User: The target is the uncharacterized protein YhcO from Escherichia coli O157:H7: MNIYTFDFDEIESQEDFYRDFSQTFGLAKDKVRDLDSLWDVLMNDVLPLPLEIEFVHLGEKTRRRFGALILLFDEAEEELEGHLRFNVRH

The starting design is an antibody Fv: VH: EVQLVQSGAEVKKPGSSVKVSCKASGGNFSNLIISWVRQAPGQGLEWMGGIIPLIETTNYAQKFQGRVTITADESTSTAYMELSSLRSEDTAVYYCARVLISGFGAYIWGQGTLVTVSS VL: NFMLTQPHSVSESPGKTVTISCTRSSGNIGRGFVYWYQQRPGSAPTTVIYRNSKRPSGVPDRFSGSIDSSSNSASLTISGLKTEDEADYYCQSSEGHPFVLVFGGGTKLTVL

Predicted complex (target, then binder):
């Protein structure tokens, strides 16, 4: 199972995350641009499942700023019955 | 699977307040979105407000702004809804629900708490 | 702001199929996900459809949901009606962040 790590010391906005996510998975520009389009990509057999998404360097302020992303990936892990795994590290 | 268990029925006098609890189990409470919905006798479902503990955000329906306070206690995995200045029209069953971030719809419902407001 | 309009009541015989509509007053129904709730008398609501067309575990496959952009509506379809399906049904959608939940007025389903 491949692990894809996103470093929140380097990601400063949700737009930065969407760009980095798209580059990581070779997605077309604007394929992932908001929470709804990210959800569609996670659900529609676009990604090479099974895989793990890992967020690192999430401090208290950063966790609050990116909380919607955390909730989305947590929900996606549940929906996909663990074929997408999601972990958060401080 | 997440389960929601609410506090028991209450009888209140006009002008008082009620605080209903909603205890979550079977999940990570910080990652839950909890909404409160009420239903007066013979009426439909009415959204009151909700809380996203992870990002410390609350939102209230305009009708209840100023009378409702929704809080969460992560140490006990419990959300609370407090409604003040009670009137007879506030007699209803109050539900908590786990809401999904994908579309903000209820996925799991609590059993409901009857609040009766009478003199 | 938008409203969701449902018929007040529908009825149909056991074994038949019923469709309950949920029409959005303004904006595009496709911009949000639609959820459907079943409420039997004296009971809490339960979710029978989430994210337009998905069923939670334990909900029979005779329950289905759909979206029709041309009529700006969602539909709950129940095939093979059983007497146990007699209940109130609510659609719900949302608007914006932070979240705001908008419920339809509810539809009473009678199975005759």
């Amino acid at each position: 199972m491949n692990i894809y790590t996103f470093d929140f010391d380097e990601i400063e906005s949700q737009e930065d995350f969407y760009r980095d996510f798209s580059q990581t998975f070779g997605l077309a520009k604007d394929k992932v641009r908001d929470l709804d389009s990210l959800w569609d990509v996670l659900m529609n057999d676009v990604l090479p499942l099974p895989l793990e998404i890992e967020f690192v360097h999430l401090g208290e302020k950063t966790r609050r700023r990116f909380g919607a992303l955390i909730l989305l990936f947590d929900e996606a892990e549940e929906e996909l019955e663990g074929h997408l795994r999601f972990n958060v590290r401080h | 699977e997440v389960q929601l268990v609410q506090s028991g029925a209450e009888v209140k006098k006009p002008g008082s307040s009620v605080k209903v609890s909603c205890k979550a189990s079977g999940g990570n409470f910080s990652n839950l979105i909890i909404s409160w919905v009420r239903q007066a006798p013979g009426q439909g479902l009415e959204w009151m407000g909700g809380i996203i503990p992870l990002i410390e955000t609350t939102n209230y329906a305009q009708k209840f702004q100023g009378r409702v306070t929704i809080t969460a206690d992560e140490s006990t995995s419990t959300a609370y809804m407090e409604l003040s200045s009670l009137r007879s029209e506030d007699t209803a069953v109050y539900y908590c629900a786990r809401v999904l971030i994908s579309g903000f719809g209820a996925y799991i419902w609590g059993q409901g708490t009857l609040v009766t407001v009478s003199s | 702001n938008f409203m969701l309009t449902q018929p007040h009541s529908v009825s149909e015989s056991p074994g038949k199929t019923v469709t309950i509509s949920c029409t959005r007053s303004s904006g595009n129904i496709g911009r949000g996900f639609v959820y459907w709730y079943q409420q039997r008398p004296g009971s809490a609501p339960t979710t029978v459809i989430y994210r337009n067309s998905k069923r939670p575990s334990g909900v029979p496959d005779r329950f289905s949901g759909s979206i029709d952009s041309s009529s700006n509506s969602a539909s709950l379809t129940i095939s093979g009606l059983k007497t146990e399906d007699e209940a109130d049904y609510y659609c719900q959608s949302s608007e914006g962040h932070p979240f705001v939940l908008v419920f339809g007025g509810g539809t009473k389903l009678t199975v005759l």

How does it sit?

Model: All structures and binding changes here are predictions, not measurements. H: and L: mark the antibody's heavy and light chains, each numbered sequentially; unprefixed residues are the target's.

The heavy loops cover a helical patch around Gly67 and Leu71, while CDR-H3 and CDR-L2 meet Trp39 and the acidic stretch holding Glu75 and Glu79.

User: H:Ser102 touches Trp39 and hydrogen-bonds to Glu75. What happens to binding with H:S102T?

Model: Binding probably improves, and the edit is kept. Threonine retains both partners; its extra methyl may steady the loop.

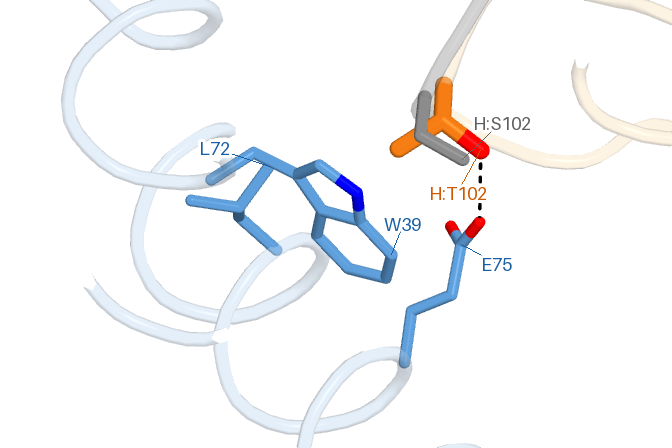
H:S102T beside Trp39, Leu72 and Glu75, with the old side chain gray, the new orange and target residues blue. Throughout, dashed lines are the polar contacts of just the one model drawn; some don't hold up in repeat predictions, and the text doesn't count them.

User: Starting from that threonine, how does H:T102W change predicted affinity?

Model: Predicted affinity falls sharply. Tryptophan reaches Leu35 and Asp36 but loses the side-chain hydrogen bond to Glu75. H:Ile33 leaves Leu71 and H:Ile101 leaves Leu72, so the double ring may be too bulky.

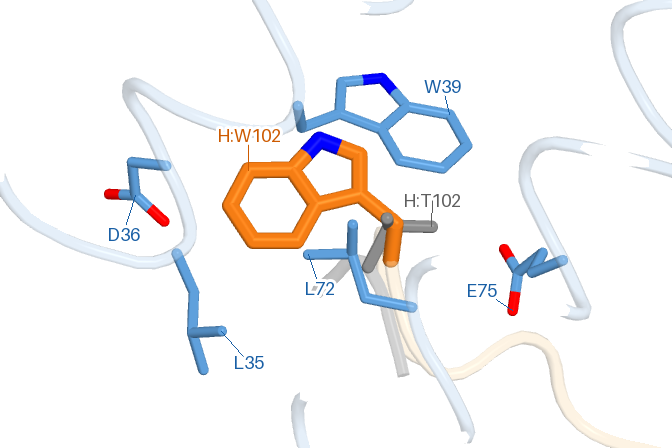
H:T102W with Leu35, Asp36, Trp39 and Glu75.

User: L:Pro98 in CDR-L3 has no stable target contact. How does L:P98K affect complex formation?

Model: It is predicted to be slightly favoured, and the edit carries forward. Lysine finds no lasting partner either, so the contacts leave this unexplained.

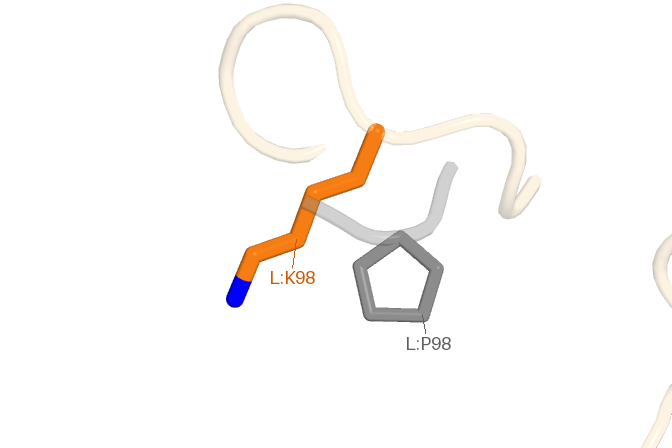
L:P98K, with no target residue near enough to draw.

User: H:Ile55 in CDR-H2 rests against Arg64 and Gly67. Does H:I55A make the binder less effective?

Model: Yes, by prediction. Alanine only grazes those residues and is probably too short to cover the helix.

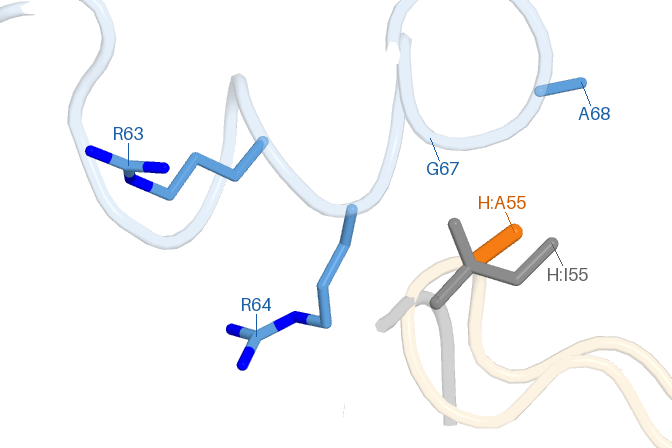
H:I55A near Arg64, Gly67 and Ala68.

User: L:Arg31 lies near the similarly charged Arg33; L:Arg51 touches Trp39 and salt-bridges Glu75 and Glu79. Is L:R31K with L:R51K a gain, a loss or neutral?

Model: A predicted loss. L:Lys31 brushes Asp36, while L:Lys51 keeps Trp39 and both bridges. H:Ile101 loses packing against Glu75, but neither edit can be blamed individually.

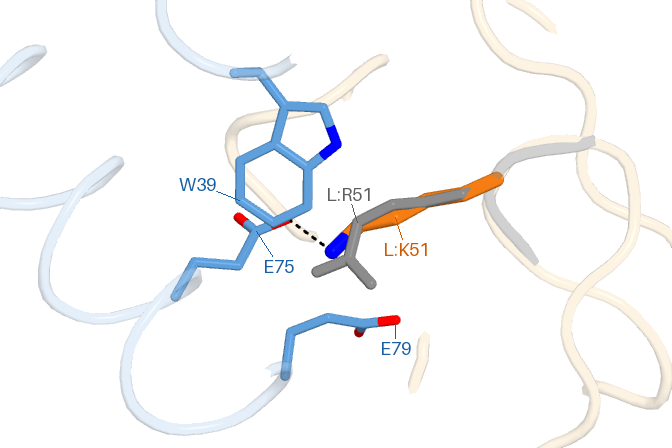
L:R51K with Trp39, Glu75 and Glu79.

User: L:His97 in CDR-L3 touches Leu35 and hydrogen-bonds to Asp36. What does L:H97K do to the complex's strength?

Model: Nothing notable is predicted. Lysine trades those contacts for a salt bridge to Asp34, perhaps an even exchange. Histidine stays.

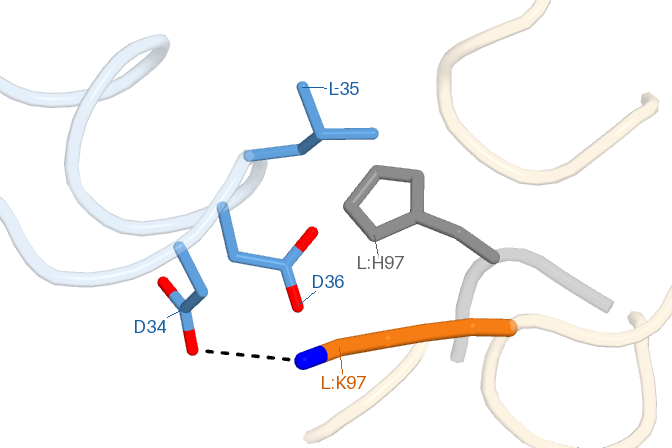
L:H97K beside Asp34, Leu35 and Asp36.

User: H:Leu54 covers Gly67, Ile70 and Leu71; L:Lys54 grazes Glu79. What happens with H:L54I plus L:K54R?

Model: Binding probably deteriorates slightly. Isoleucine misses Ile70, and although arginine bridges Glu79 and Glu81, L:Tyr50 loses its hydrogen bond to Glu79. These losses may outweigh the new charge pairs.

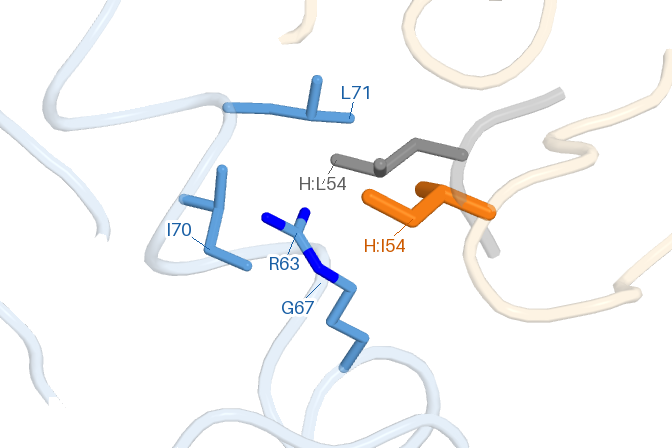
H:L54I against Gly67, Ile70 and Leu71.

User: H:Ile55 contacts Arg64 and Gly67, and L:His97 contacts Leu35 and Asp36. How does affinity respond to H:I55N with L:H97R?

Model: Predicted affinity falls. Arginine touches Leu35 and bridges Asp36, while asparagine keeps Arg64 but loses Gly67. Given the alanine variant, lost hydrophobic coverage is a plausible cause.

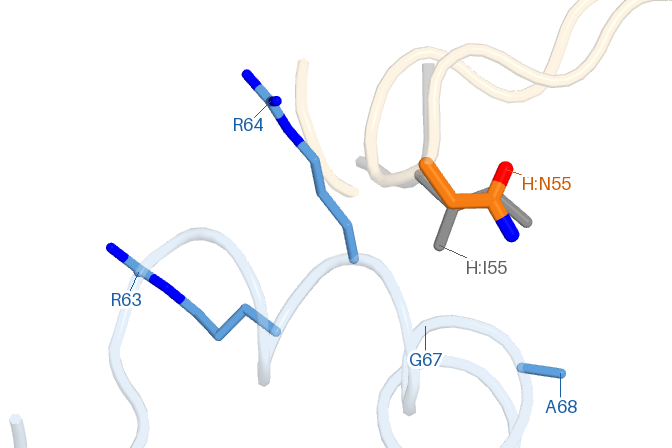
H:I55N near Arg64, Gly67 and Ala68.

User: How does L:H97N, replacing that same histidine, affect complex formation?

Model: It is predicted to leave it about the same, and is not kept. Asparagine hardly reaches Asp36, suggesting that histidine's contacts contribute little.

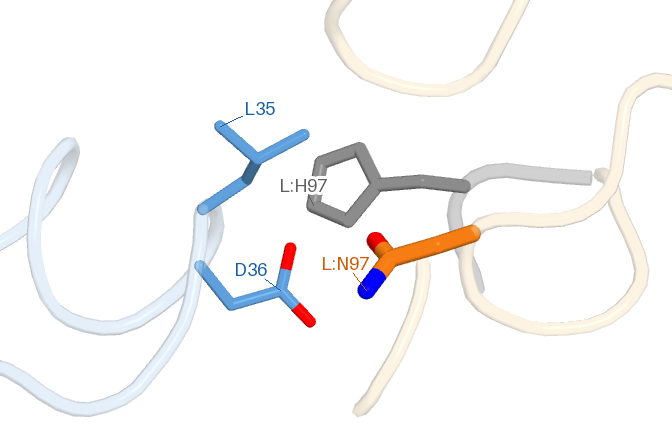
L:H97N beside Leu35 and Asp36.

User: H:Asn31 in CDR-H1 touches Leu71 and hydrogen-bonds to Asp74; H:Leu54 covers Gly67, Ile70 and Leu71. Does H:N31R with H:L54I make the binder less effective?

Model: No, it is predicted to be more effective, and becomes the best design so far. Arginine lies against Ile70 and salt-bridges Asp74, while isoleucine keeps leucine's partners. The charge pair may be responsible, though this variant cannot separate the edits.

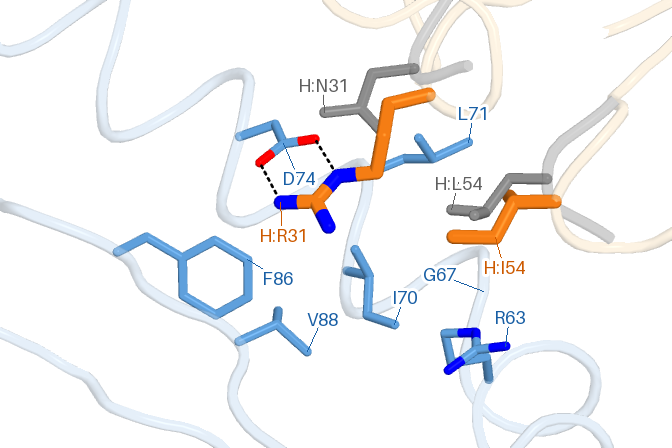
H:N31R and H:L54I with Gly67, Ile70, Leu71 and Asp74.

User: H:Thr102 touches Trp39 and hydrogen-bonds to Glu75. Is H:T102Y a gain, a loss or neutral?

Model: Neutral in the prediction, so threonine stays. Tyrosine keeps the backbone bond to Glu75, contacts Trp39 and Leu72, and hydrogen-bonds to Asp36. That last bond, which tryptophan lacks, may compensate for losing threonine's hydroxyl.

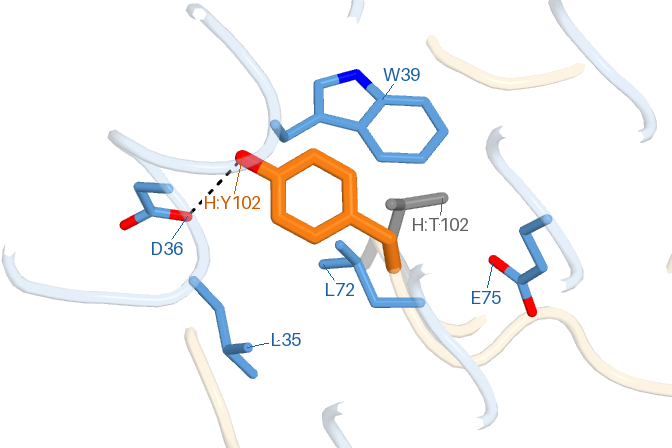
H:T102Y with Asp36, Trp39, Leu72 and Glu75.

User: Framework residue L:Tyr50 hydrogen-bonds to Glu79, which L:Lys54 now salt-bridges. What do L:Y50R and L:K54N together do to the complex?

Model: They are predicted to weaken it. Arginine takes over the salt bridge and asparagine the hydrogen bond. With both interaction types preserved, the contacts offer no clear explanation.

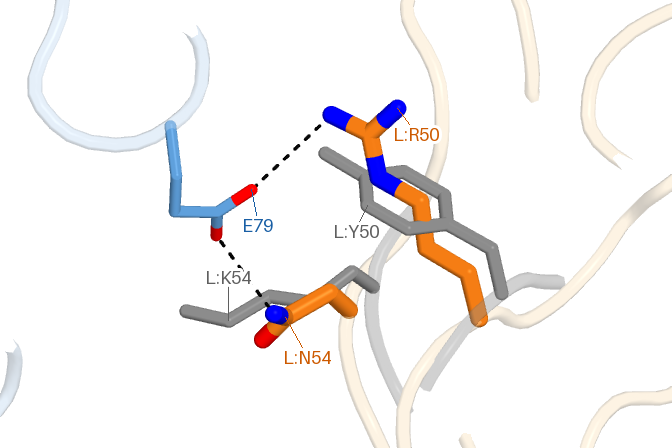
L:Y50R and L:K54N around Glu79.

User: L:Asn28 in CDR-L1 has no regular target partner, and L:Lys54 pairs with Glu79. What happens with L:N28S plus L:K54R?

Model: Binding probably stays level, and neither is kept. Serine also lacks a partner and arginine preserves the bridge, so either positive side chain seems adequate.

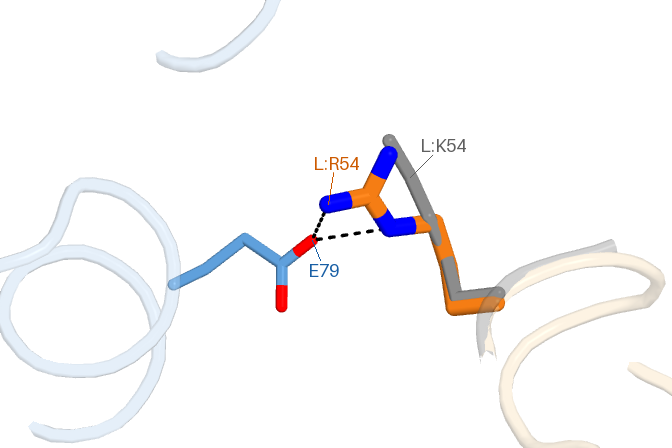
L:K54R beside Glu79.

User: H:Arg31 touches Ile70 and bridges Asp74. How does affinity change with H:R31N?

Model: Predicted affinity falls steeply. Asparagine returns to Leu71 and offers Asp74 only a hydrogen bond. Because H:Ile54 remains, this isolates arginine's benefit, which probably comes from its charge and reach.

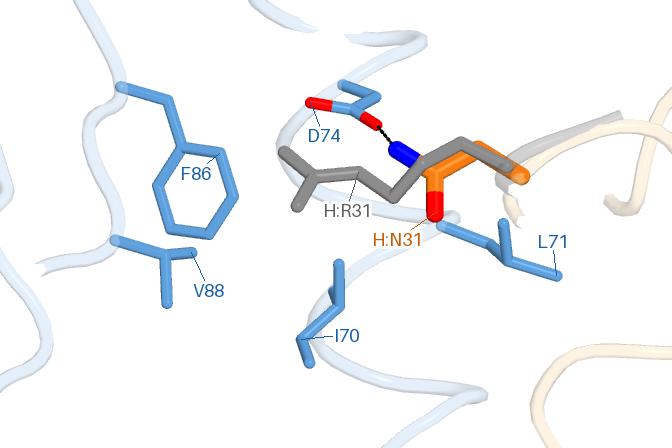
H:R31N with Ile70, Leu71 and Asp74.

User: L:Arg51 rests on Trp39 and bridges Glu75 and Glu79. How does L:R51N affect complex formation?

Model: Little change is predicted, and arginine stays. Asparagine loses both bridges and only skims Trp39 and Glu75. New packing may compensate: H:Thr102 on Glu75, L:Phe33 on Trp39 and L:Tyr50 on Glu79.

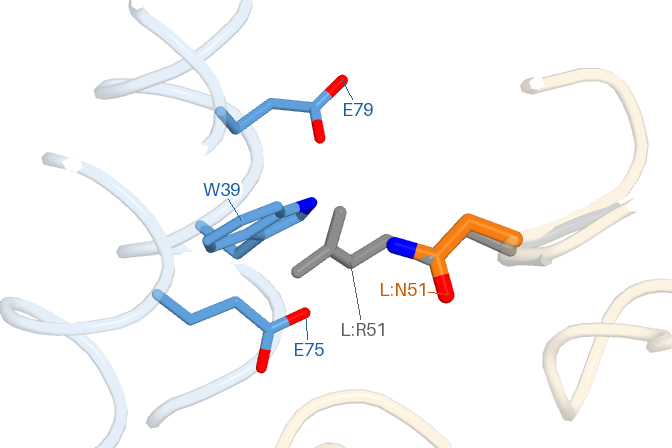
L:R51N with Trp39, Glu75 and Glu79.

User: Which design is best overall?

Model: The one carrying H:N31R, H:L54I, H:S102T and L:P98K, predicted to bind far better than the start: VH: EVQLVQSGAEVKKPGSSVKVSCKASGGNFSRLIISWVRQAPGQGLEWMGGIIPIIETTNYAQKFQGRVTITADESTSTAYMELSSLRSEDTAVYYCARVLITGFGAYIWGQGTLVTVSS VL: NFMLTQPHSVSESPGKTVTISCTRSSGNIGRGFVYWYQQRPGSAPTTVIYRNSKRPSGVPDRFSGSIDSSSNSASLTISGLKTEDEADYYCQSSEGHKFVLVFGGGTKLTVL

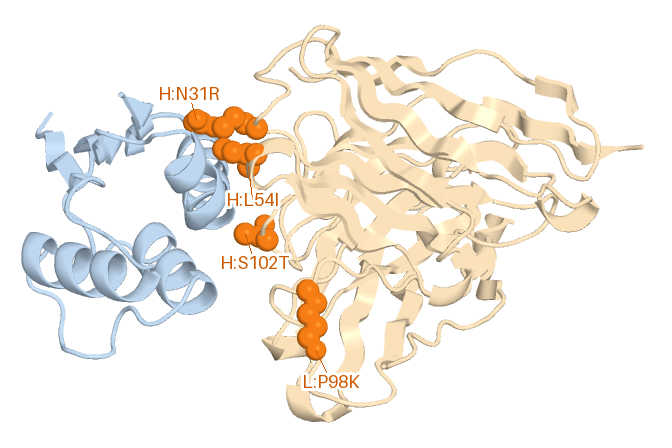
The final complex, with the target pale blue, the binder pale orange and side chains changed from the start as orange spheres.

User: What does this target want from a binder?

Model: The predictions favour hydrophobic coverage from Gly67 to Leu72, supplied by H:Ile33, H:Ile54, H:Ile55 and H:Ile101, bordered by partners for the target's acids. The clearest preference is H:Arg31 beside Asp74. Near Trp39 and Glu75 they favour H:Thr102, with tyrosine tolerated. At Glu79 they support keeping L:Tyr50 together with a positive residue at L:54.

They argue against tryptophan at H:102 and against shrinking H:Ile55. L:His97 and L:Arg51 each tolerate asparagine, so a modelled hydrogen bond or salt bridge is not necessarily one the interface depends on.